Redesigning a nanobody against a bacterial FHA domain

The target, a bacterial FHA domain-containing protein: MVKLVLSFQGVLVREYALDRPVLTIGRHQENDIVIDHMGVSGTHARVAVDGQSVILTDLRSTNGTYVNGHRVTEAELRPNDWISIGKHILTFKAGAR

The starting binder, a nanobody (VHH) of 122 residues: QVQLQESGGGLVQAGGSLRLSCAASGNTSGIQIMGWYRQAPGKEREFVAGIFSGGGTIYADSVKGRFTISRDNAKNTVYLQMNSLKPEDTAVYYCAVFKVGDYDDDPPKMYWGQGTQVTVSS

Modelled complex:
């Protein structure tokens, strides 16, 4: 099971199952993962699930998308990677339970 | 800049326990996650455990139930209690902090300690 765990200011907010091939992340309500804060672009990033691979892509966001402190255009996620979008952190979890 | 100082490593027999500590100093504003990674000889560095500034915890599956991460917010210090140690837990353990910037356009950064050796003999 793969999911993204959203946190803000050190507090776990909610979890999002990656249960379809593509999920979008952004400020606008039409995103699959909505982060309604000014530092987040309307459609900021997407995750694509392809078998065992999970690929994060920045969608030309204003403030960038970061994995473990490094700005990315595209990155394959590994378990427990920290994804920064604005001041929010999404943690990639890939495992049972 | 953030400076990290680990301590508590050592040699222990299988089934034993160790407690690691890591103190963060310097510019510690914006630290959102403190945690531990480890690297065994010939392997890539892997995540072990992390704790959010608000108290939530995350563990690698391989250590869940045996390791407990905790923190002292006033001291910017994270602890890793390692119980039921196995030879497979032998590695250099690195403290890590993940810091977001003070402003929306500041890049986040990840800081690493120098590492502390943990050796579990059978």
């Amino acid at each position: 099971m793969v999911k993204l765990v959203l946190s803000f200011q050190g507090v776990l907010v909610r979890e999002y199952a990656l249960d379809r091939p593509v999920l979008t992340i952004g400020r606008h309500q039409e995103n699959d993962i909505v982060i309604d804060h000014m530092g987040v672009s309307g459609t900021h990033a997407r995750v694509a699930v392809d078998g065992q691979s999970v690929i994060l892509t920045d969608l030309r966001s204003t403030n960038g998308t970061y994995v473990n402190g490094h700005r990315v255009t595209e990155a394959e996620l590994r378990p427990n990677d920290w994804i920064s979008i604005g001041k929010h952190i999404l943690t990639f979890k890939a495992g049972a339970r | 800049q953030v400076q990290l100082q680990e301590s508590g490593g050592g040699l222990v027999q299988a089934g034993g326990s160790l407690r690691l500590s890591c103190a963060a100093s310097g510019n510690t504003s914006g630290i959102q996650i403190m945690g531990w990674y480890r690297q065994a000889p010939g392997k890539e560095r892997e995540f072990v455990a992390g704790i959010f500034s608000g108290g939530g915890t995350i563990y690698a599956d391989s250590v869940k139930g045996r390791f407990t991460i905790s923190r002292d917010n006033a001291k910017n210090t994270v602890y890793l209690q390692m119980n039921s140690l196995k030879p497979e837990d032998t590695a250099v353990y690195y403290c890590a902090v993940f810091k977001v910037g003070d402003y929306d356009d500041d890049p986040p950064k990840m800081y690493w300690g120098q590492g502390t050796q943990v050796t579990v003999s059978s």

Residues are numbered sequentially along each chain, not by an antibody scheme. Nothing here was measured: the structures and the effects on binding all come from computer prediction.

The site is a stretch of the target's strands, including Asn80, Trp82, Ser84, Ile89 and Thr91, bordered by loops carrying Gln9, Gly10, Gly39, Asn63, Tyr66, Asn68, Arg78 and Lys87. The starting nanobody meets it with all three CDRs and with framework residues Tyr37, Glu44 and Phe47. Each round alters the incumbent, the best design so far, and is judged against it.

Round 1. With Y59F+P108I, predicted binding is reduced. In the incumbent, CDR2 Tyr59 only grazes the target's Lys93, while CDR3 Pro108 rests against the target's Tyr66 and Ser84. The variant cannot be placed reliably, so its contacts are unknown. Losing proline's ring, which both packs and restrains the backbone, seems a likelier cause than losing a peripheral hydroxyl, but the two are not separated here.

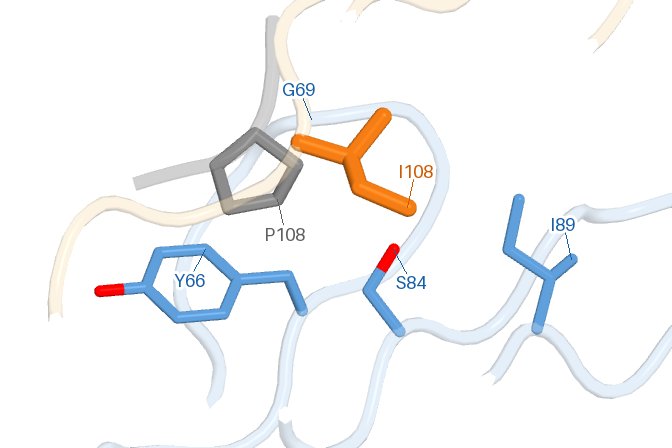
P108I laid onto the earlier pose near target Tyr66, Ser84 and Ile89, with the old side chain gray, the new one orange and target residues blue. Throughout, dashed lines are the polar contacts of just the one model drawn; the description keeps to bonds found in a majority of the models.

Round 2. I58Q is expected to enhance affinity. In CDR2, Ile58 lies against the target's Thr91 and Lys93, whereas Gln58 hydrogen-bonds to the target's Asn80 and Trp82. Its amide appears to suit these polar groups in a way that a hydrocarbon cannot, enough to outweigh the loss of binder Phe47's contact with Trp82. Gln58 is carried forward.

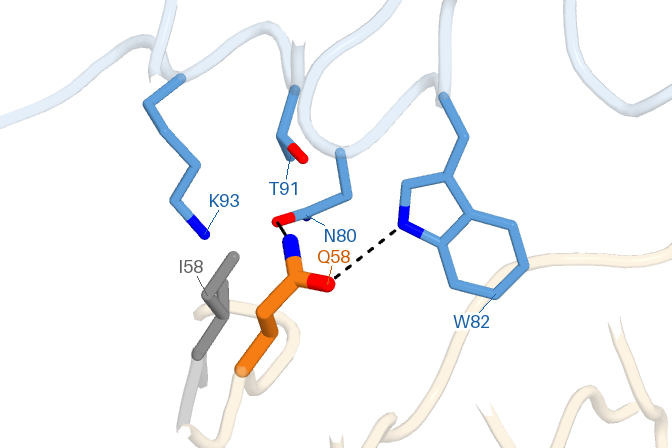
I58Q beside target Asn80, Trp82, Thr91 and Lys93.

Round 3. G101A+D105N leaves predicted binding essentially unchanged. Both positions are on the fringe of the CDR3 interface: Ala101 brushes the target's Gly86 and Lys87, and Asn105 gives up a faint contact with Asn63. Binder Tyr103 settles against Lys87, while Asp102 loses its backbone hydrogen bond to that lysine and Asp104 leaves the target's Gly39. This stretch seems able to trade contacts at little cost. The incumbent stays.

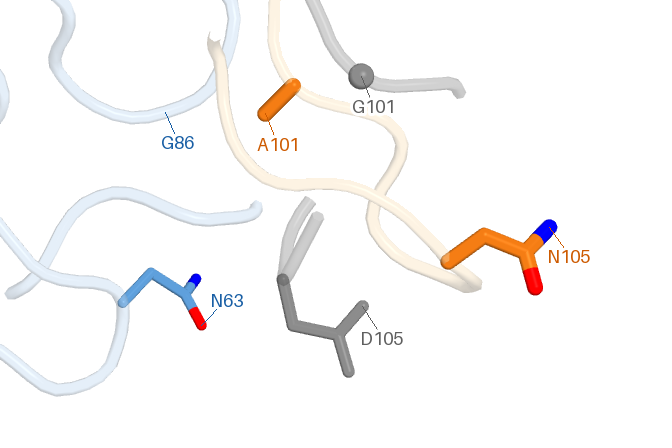
G101A and D105N with target Asn63 and Gly86.

Round 4. S53Y+D104K is about level with the incumbent by the score and is not kept. In CDR2, Tyr53 skims the target's Gln9 and Gly10 just as serine does, so the ring adds little. In CDR3, Lys104 loses the aspartate's contact with the target's Gly39. Binder Tyr103 moves onto Gly39 and Asn63, Val100 reaches Lys87, and the Asp102 hydrogen bond disappears again. Even a charge reversal is absorbed, perhaps because neighbors fill in.

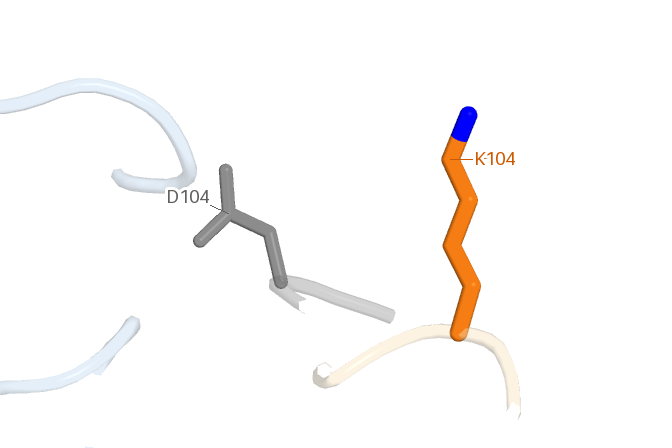
D104K with the old binder laid onto the new pose and no target residue near enough to draw.

Round 5. G54T+D102E is expected to reduce affinity. Both original residues bond through their main chains, CDR2 Gly54 to the backbone of the target's Gly10 and CDR3 Asp102 to the target's Lys87. No trustworthy pose emerges for the variant. Since the Asp102 bond has already been lost twice without penalty, suspicion falls on threonine, whose branched side chain may not suit so close an approach of two backbones. That remains an inference.

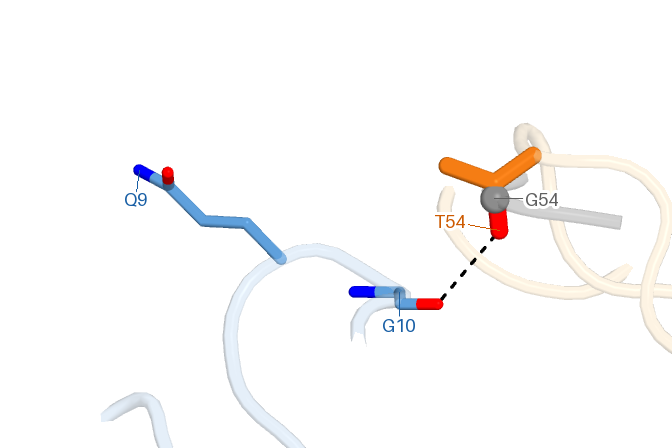
G54T next to target Gln9 and Gly10.

Round 6. For V100Y+G101A, predicted binding is sharply reduced. In the incumbent, CDR3 Val100 makes a compact hydrophobic contact with the target's Ile89, and Gly101 scarcely reaches Lys87. The variant's placement is uncertain. Ala101 was tolerated in round 3, which points to the tyrosine, probably too bulky for the space beside Ile89.

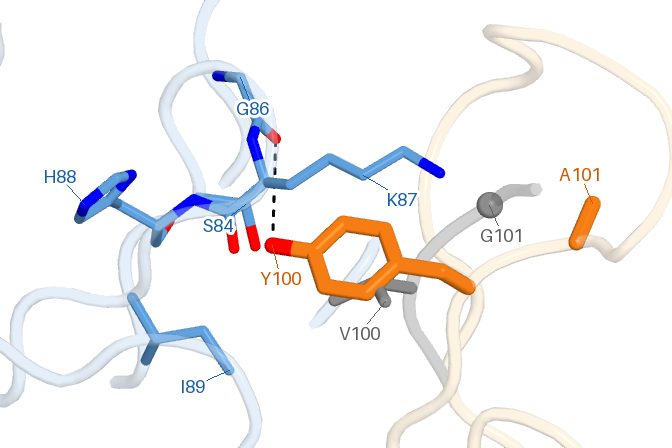
V100Y and G101A near target Ser84, Gly86, Lys87, His88 and Ile89.

Round 7. Q32E+P108H is far inferior by the score. CDR1 Gln32 normally lies against the target's Gln9 and Ile89 and hydrogen-bonds to the backbone of Gly10. Glutamate keeps the shape but cannot donate a hydrogen bond, and it brings a charge. Histidine meanwhile replaces the proline that meets the target's Tyr66 and Ser84. Either could do the damage, and there is no dependable pose to decide between them.

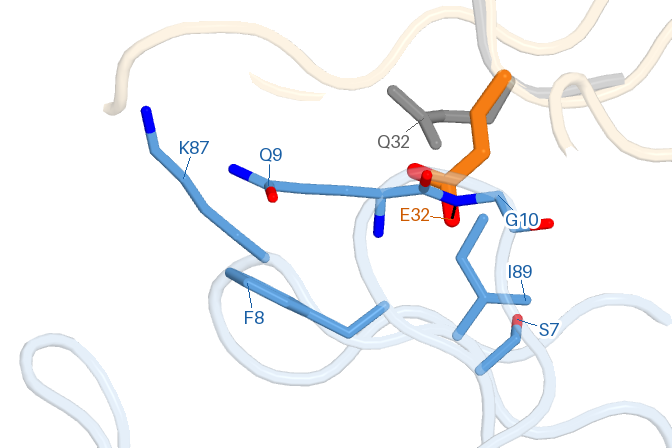
Q32E among target Ser7, Phe8, Gln9, Gly10, Lys87 and Ile89.

Round 8. Y103E+P108N is expected to reduce affinity greatly, and the variant finds no well-defined pose. In the incumbent, CDR3 Tyr103 makes only glancing contact with the target's Lys87, so it has little direct interaction to lose. Asn108 offers a polar amide where proline offers a rigid, nonpolar ring to Tyr66. Glu103 may contribute, but the loss of Pro108 is the common thread with rounds 1 and 7.

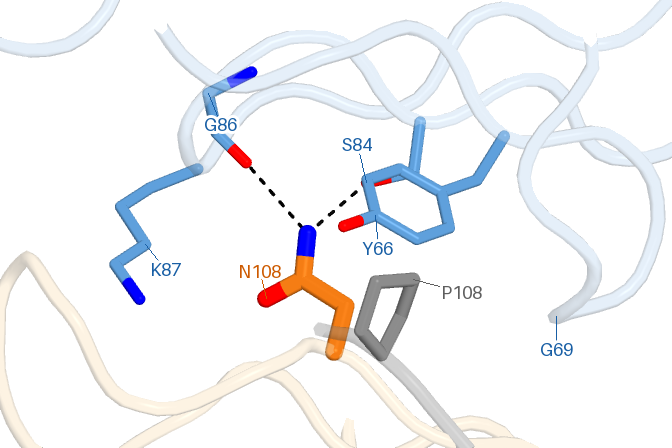
P108N near target Tyr66, Gly69, Ser84, Gly86 and Lys87.

Round 9. Predicted binding is reduced by F98V+Y103N. CDR3 Phe98 spans the target's Asn68, Trp82 and Ile89, but Val98 reaches only Trp82. Asn103 stays at the margin of Lys87, and binder Asp104 gains a backbone hydrogen bond to the target's Asn63. Valine is plausibly too short to cover the hydrophobic patch, although its effect cannot be separated from that of Asn103.

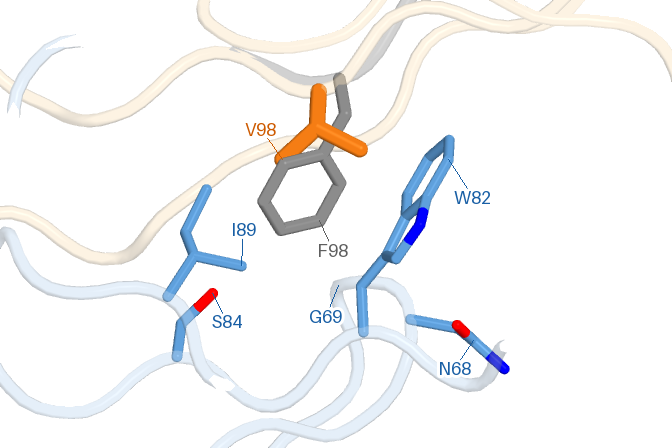
F98V with target Asn68, Gly69, Trp82, Ser84 and Ile89.

Round 10. P108Y, made alone, is far inferior by the score. The CDR3 proline's contact with the target's Tyr66 and Ser84 gives way to a complex that cannot be modelled with confidence. This time the loss belongs to position 108. A large aromatic side chain evidently does not stand in for the small ring, whether for lack of room or because the loop needs proline's constraint.

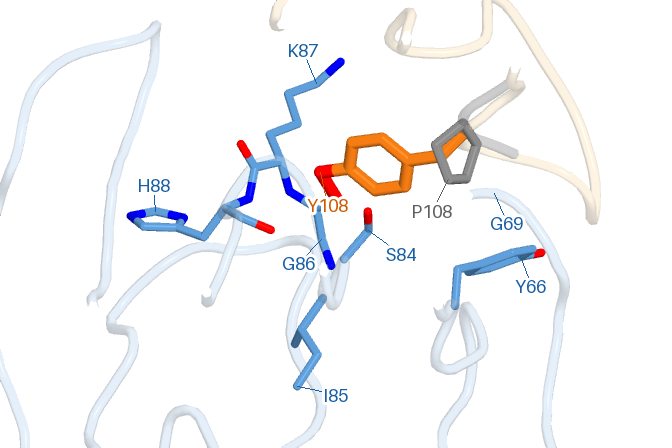
P108Y near target Tyr66, Ser84, Gly86, Lys87 and His88.

Round 11. With S53T+F98L, predicted binding is greatly improved. CDR2 Thr53 remains at the edge of the target's Gln9 and Gly10. CDR3 Leu98 lets go of Asn68 but, unlike valine, holds both Trp82 and Ile89. Binder Phe47 and Gln58 now also press against Trp82, and Asp104 gains a backbone hydrogen bond to Asn63, while Val100 eases away from Ile89. Leucine may be long enough to bridge the patch yet compact enough to let its neighbors close in, though a share for Thr53 cannot be excluded. Both changes enter the incumbent.

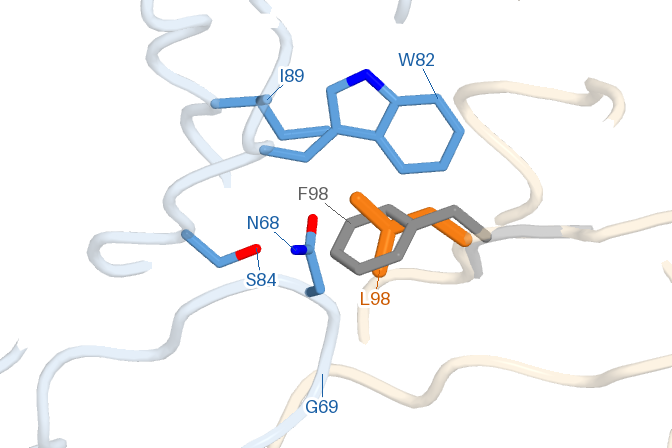
F98L with target Asn68, Gly69, Trp82, Ser84 and Ile89.

Round 12. G101S makes no appreciable difference to predicted binding. Like glycine, this CDR3 serine only brushes the target's Lys87. Binder Val100 regains Ile89 and Asp104 forms a salt bridge with Lys87, yet neither brings a net gain, perhaps because an exposed ion pair competes with water. Gly101 is retained.

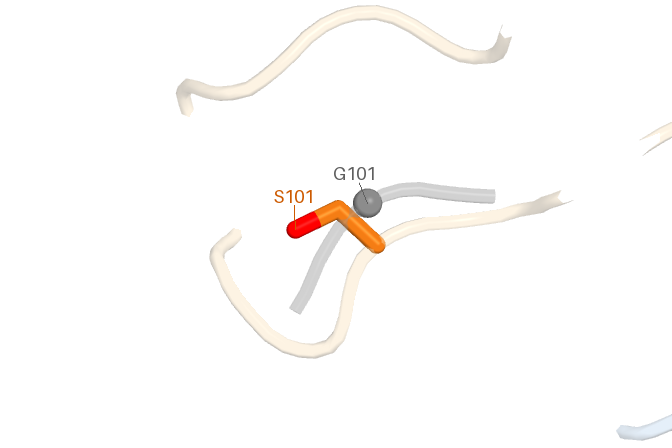
G101S, with no target residue within drawing distance.

Round 13. Predicted binding is also unchanged with D104S+D105S. Neither CDR3 serine keeps a lasting hold on the target, so Asp104's contacts with Gly39 and Asn63 go, along with Asp102's bond to Lys87. Binder Tyr103 takes over at Gly39 and Asn63, and Val100 returns to Ile89. The two acidic side chains appear dispensable, and the incumbent stands.

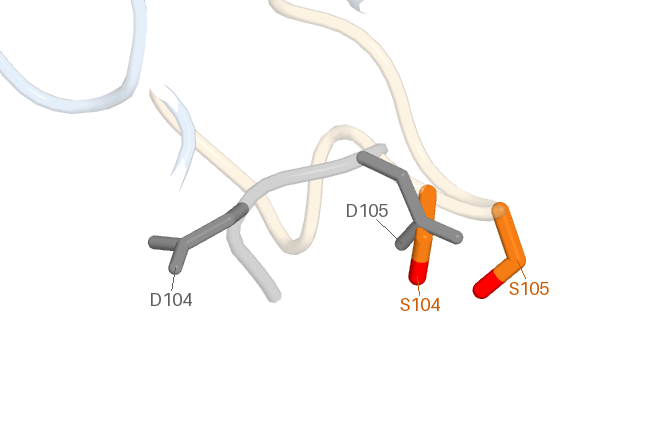
D104S and D105S with the old binder laid onto the new pose and no target residue close enough to show.

Round 14. V100I+D105N roughly ties with the incumbent by the score and is set aside. In CDR3, Ile100 turns valine's light touch on the target's Lys87 and Ile89 into firmer packing. Asn105 has no consistent partner, and binder Asp104 loses its bond to Asn63. Position 100 seems to have room for one more carbon, though the pair gains nothing overall.

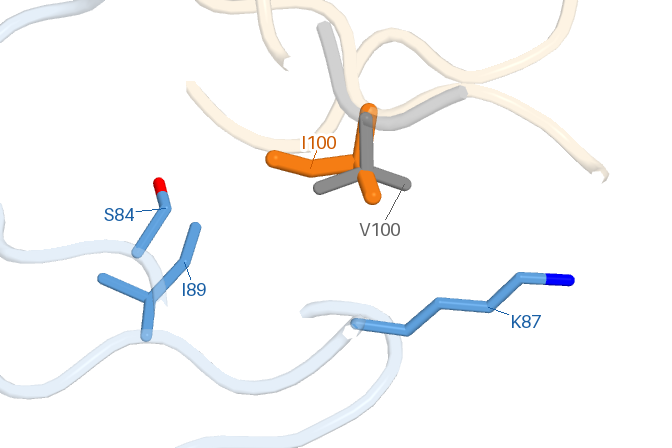
V100I against target Ser84, Lys87 and Ile89.

Round 15. P108F is expected to reduce affinity markedly. Here the contacts can be read: Phe108 keeps the target's Ser84 but abandons Tyr66 for Lys87 and Ile89. Elsewhere in CDR3, Asp102 loses Lys87 and Asp104 loses Gly39 and Asn63. Those same losses were harmless in round 13, so the likelier cause is the vacated Tyr66 or an altered loop shape. New hydrophobic contact does not make up for the proline.

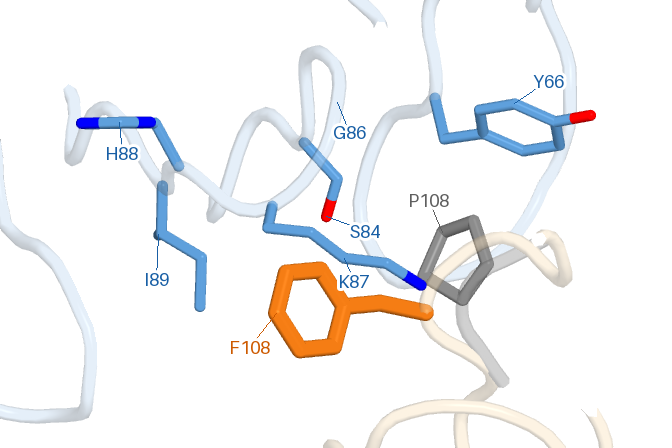
P108F among target Tyr66, Ser84, Gly86, Lys87, His88 and Ile89.

Round 16. With V100E, predicted binding is strongly reduced. CDR3 Glu100 lies along the target's Lys87 without forming a salt bridge, and it no longer touches Ile89. CDR1 is disturbed too: Ile33 loses Ile89, and Gln32 stops packing against Gln9, though it gains a hydrogen bond to the Lys87 backbone. A carboxylate probably sits poorly beside this hydrophobic patch, even with a lysine nearby.

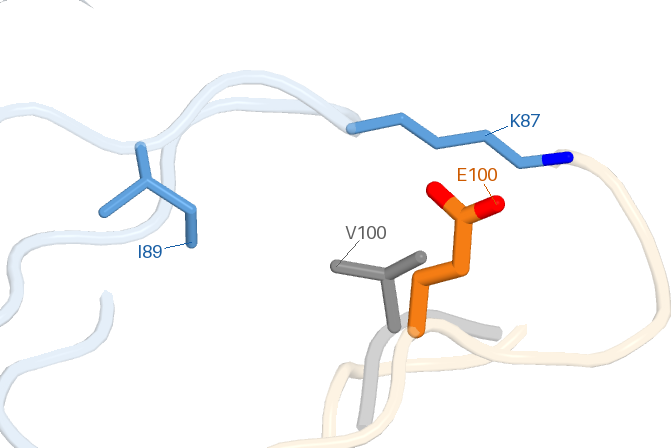
V100E beside target Lys87 and Ile89.

Round 17. G54S+D105R is much inferior by the score. CDR2 Ser54 keeps the main-chain bond to the target's Gly10, adds another bond to that backbone and touches Val11, while CDR3 Arg105 finds no stable partner. Binder Asp102 and Asp104 lose their contacts as Val100 meets Ile89 and Tyr103 meets Asn63 and Gly86. Similar reshuffling was neutral before, so the contacts do not explain the drop. Position 54 may need glycine's backbone freedom, consistent with round 5, or arginine may be unwelcome.

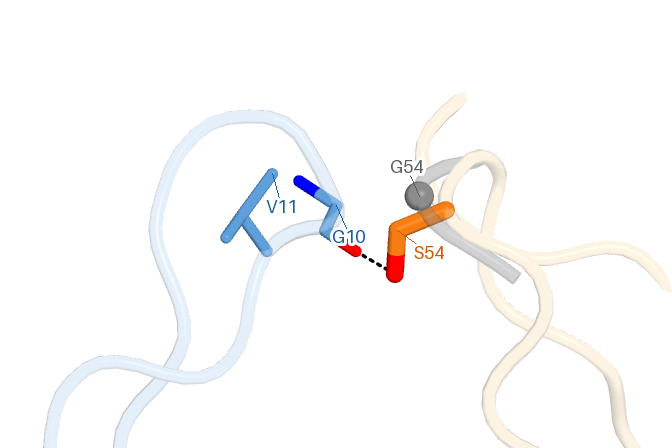
G54S next to target Gly10 and Val11.

Round 18. Predicted binding is improved by I33V+D106E. In CDR1, the shorter Val33 keeps the target's Trp82 but releases Ile89, which binder Phe52 now contacts. CDR3 residue 106 has no persistent contact as either aspartate or glutamate. Trimming residue 33 may let the phenylalanine settle onto the patch, but an indirect effect of Glu106 is also possible. Both changes are carried forward.

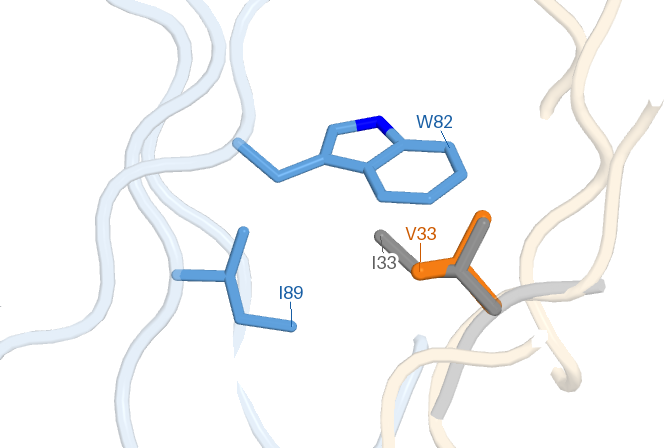
I33V with target Trp82 and Ile89.

Round 19. G50S is inferior by the score. CDR2 Gly50 lies just within reach of the target's Trp82, and serine makes direct contact with it. In exchange, framework Tyr37 and Phe47 both lose Trp82, and Gln58 loses its hydrogen bond to Asn80 while picking up Thr91. The added side chain seems to occupy space that lets the others gather around the tryptophan. Gly50 stays.

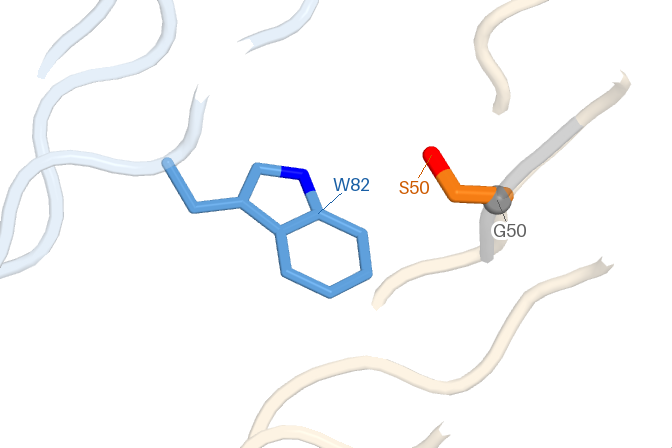
G50S against target Trp82.

The best design is the one from round 18, carrying I33V+S53T+I58Q+F98L+D106E. It is far superior to the start by the score, and its interface is predicted with confidence.

The final sequence: QVQLQESGGGLVQAGGSLRLSCAASGNTSGIQVMGWYRQAPGKEREFVAGIFTGGGTQYADSVKGRFTISRDNAKNTVYLQMNSLKPEDTAVYYCAVLKVGDYDDEPPKMYWGQGTQVTVSS

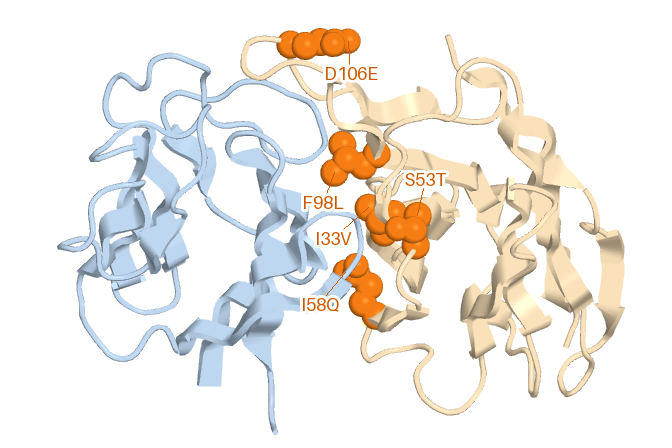
The whole final complex, with the target pale blue, the binder pale orange and the side chains that differ from the start as orange spheres.

The predictions favor a binder that fits closely around the target's Trp82 and Ile89. Binder Val33, Tyr37, Phe47 and Met110 surround the tryptophan, Phe52 and Val100 cover the isoleucine, and Leu98 bridges the two. Fit appears to matter more than bulk: the best design has leucine at 98 and valine at 33, and glycine at 50 leaves room for its neighbors. Position 100 favors a modest aliphatic side chain, valine or isoleucine, over tyrosine or glutamate.

Around this core, the predictions favor glutamine at 58, bonding to the target's Asn80 and Trp82, and proline at 108 against Tyr66 and Ser84, where every replacement tried fares worse. Gln32 and Gly54, which bond to the backbone of the target's Gln9–Gly10 loop, are best left alone, though they were only changed alongside other residues. The salt bridge from binder Glu44 to target Arg78 is present at both start and finish but untested. Positions 101, 104 and 105 accept several small or polar residues with little predicted effect, arginine at 105 being in doubt. What to avoid is crowding Trp82, putting a charge beside Ile89, or giving up Pro108 for the sake of extra contacts.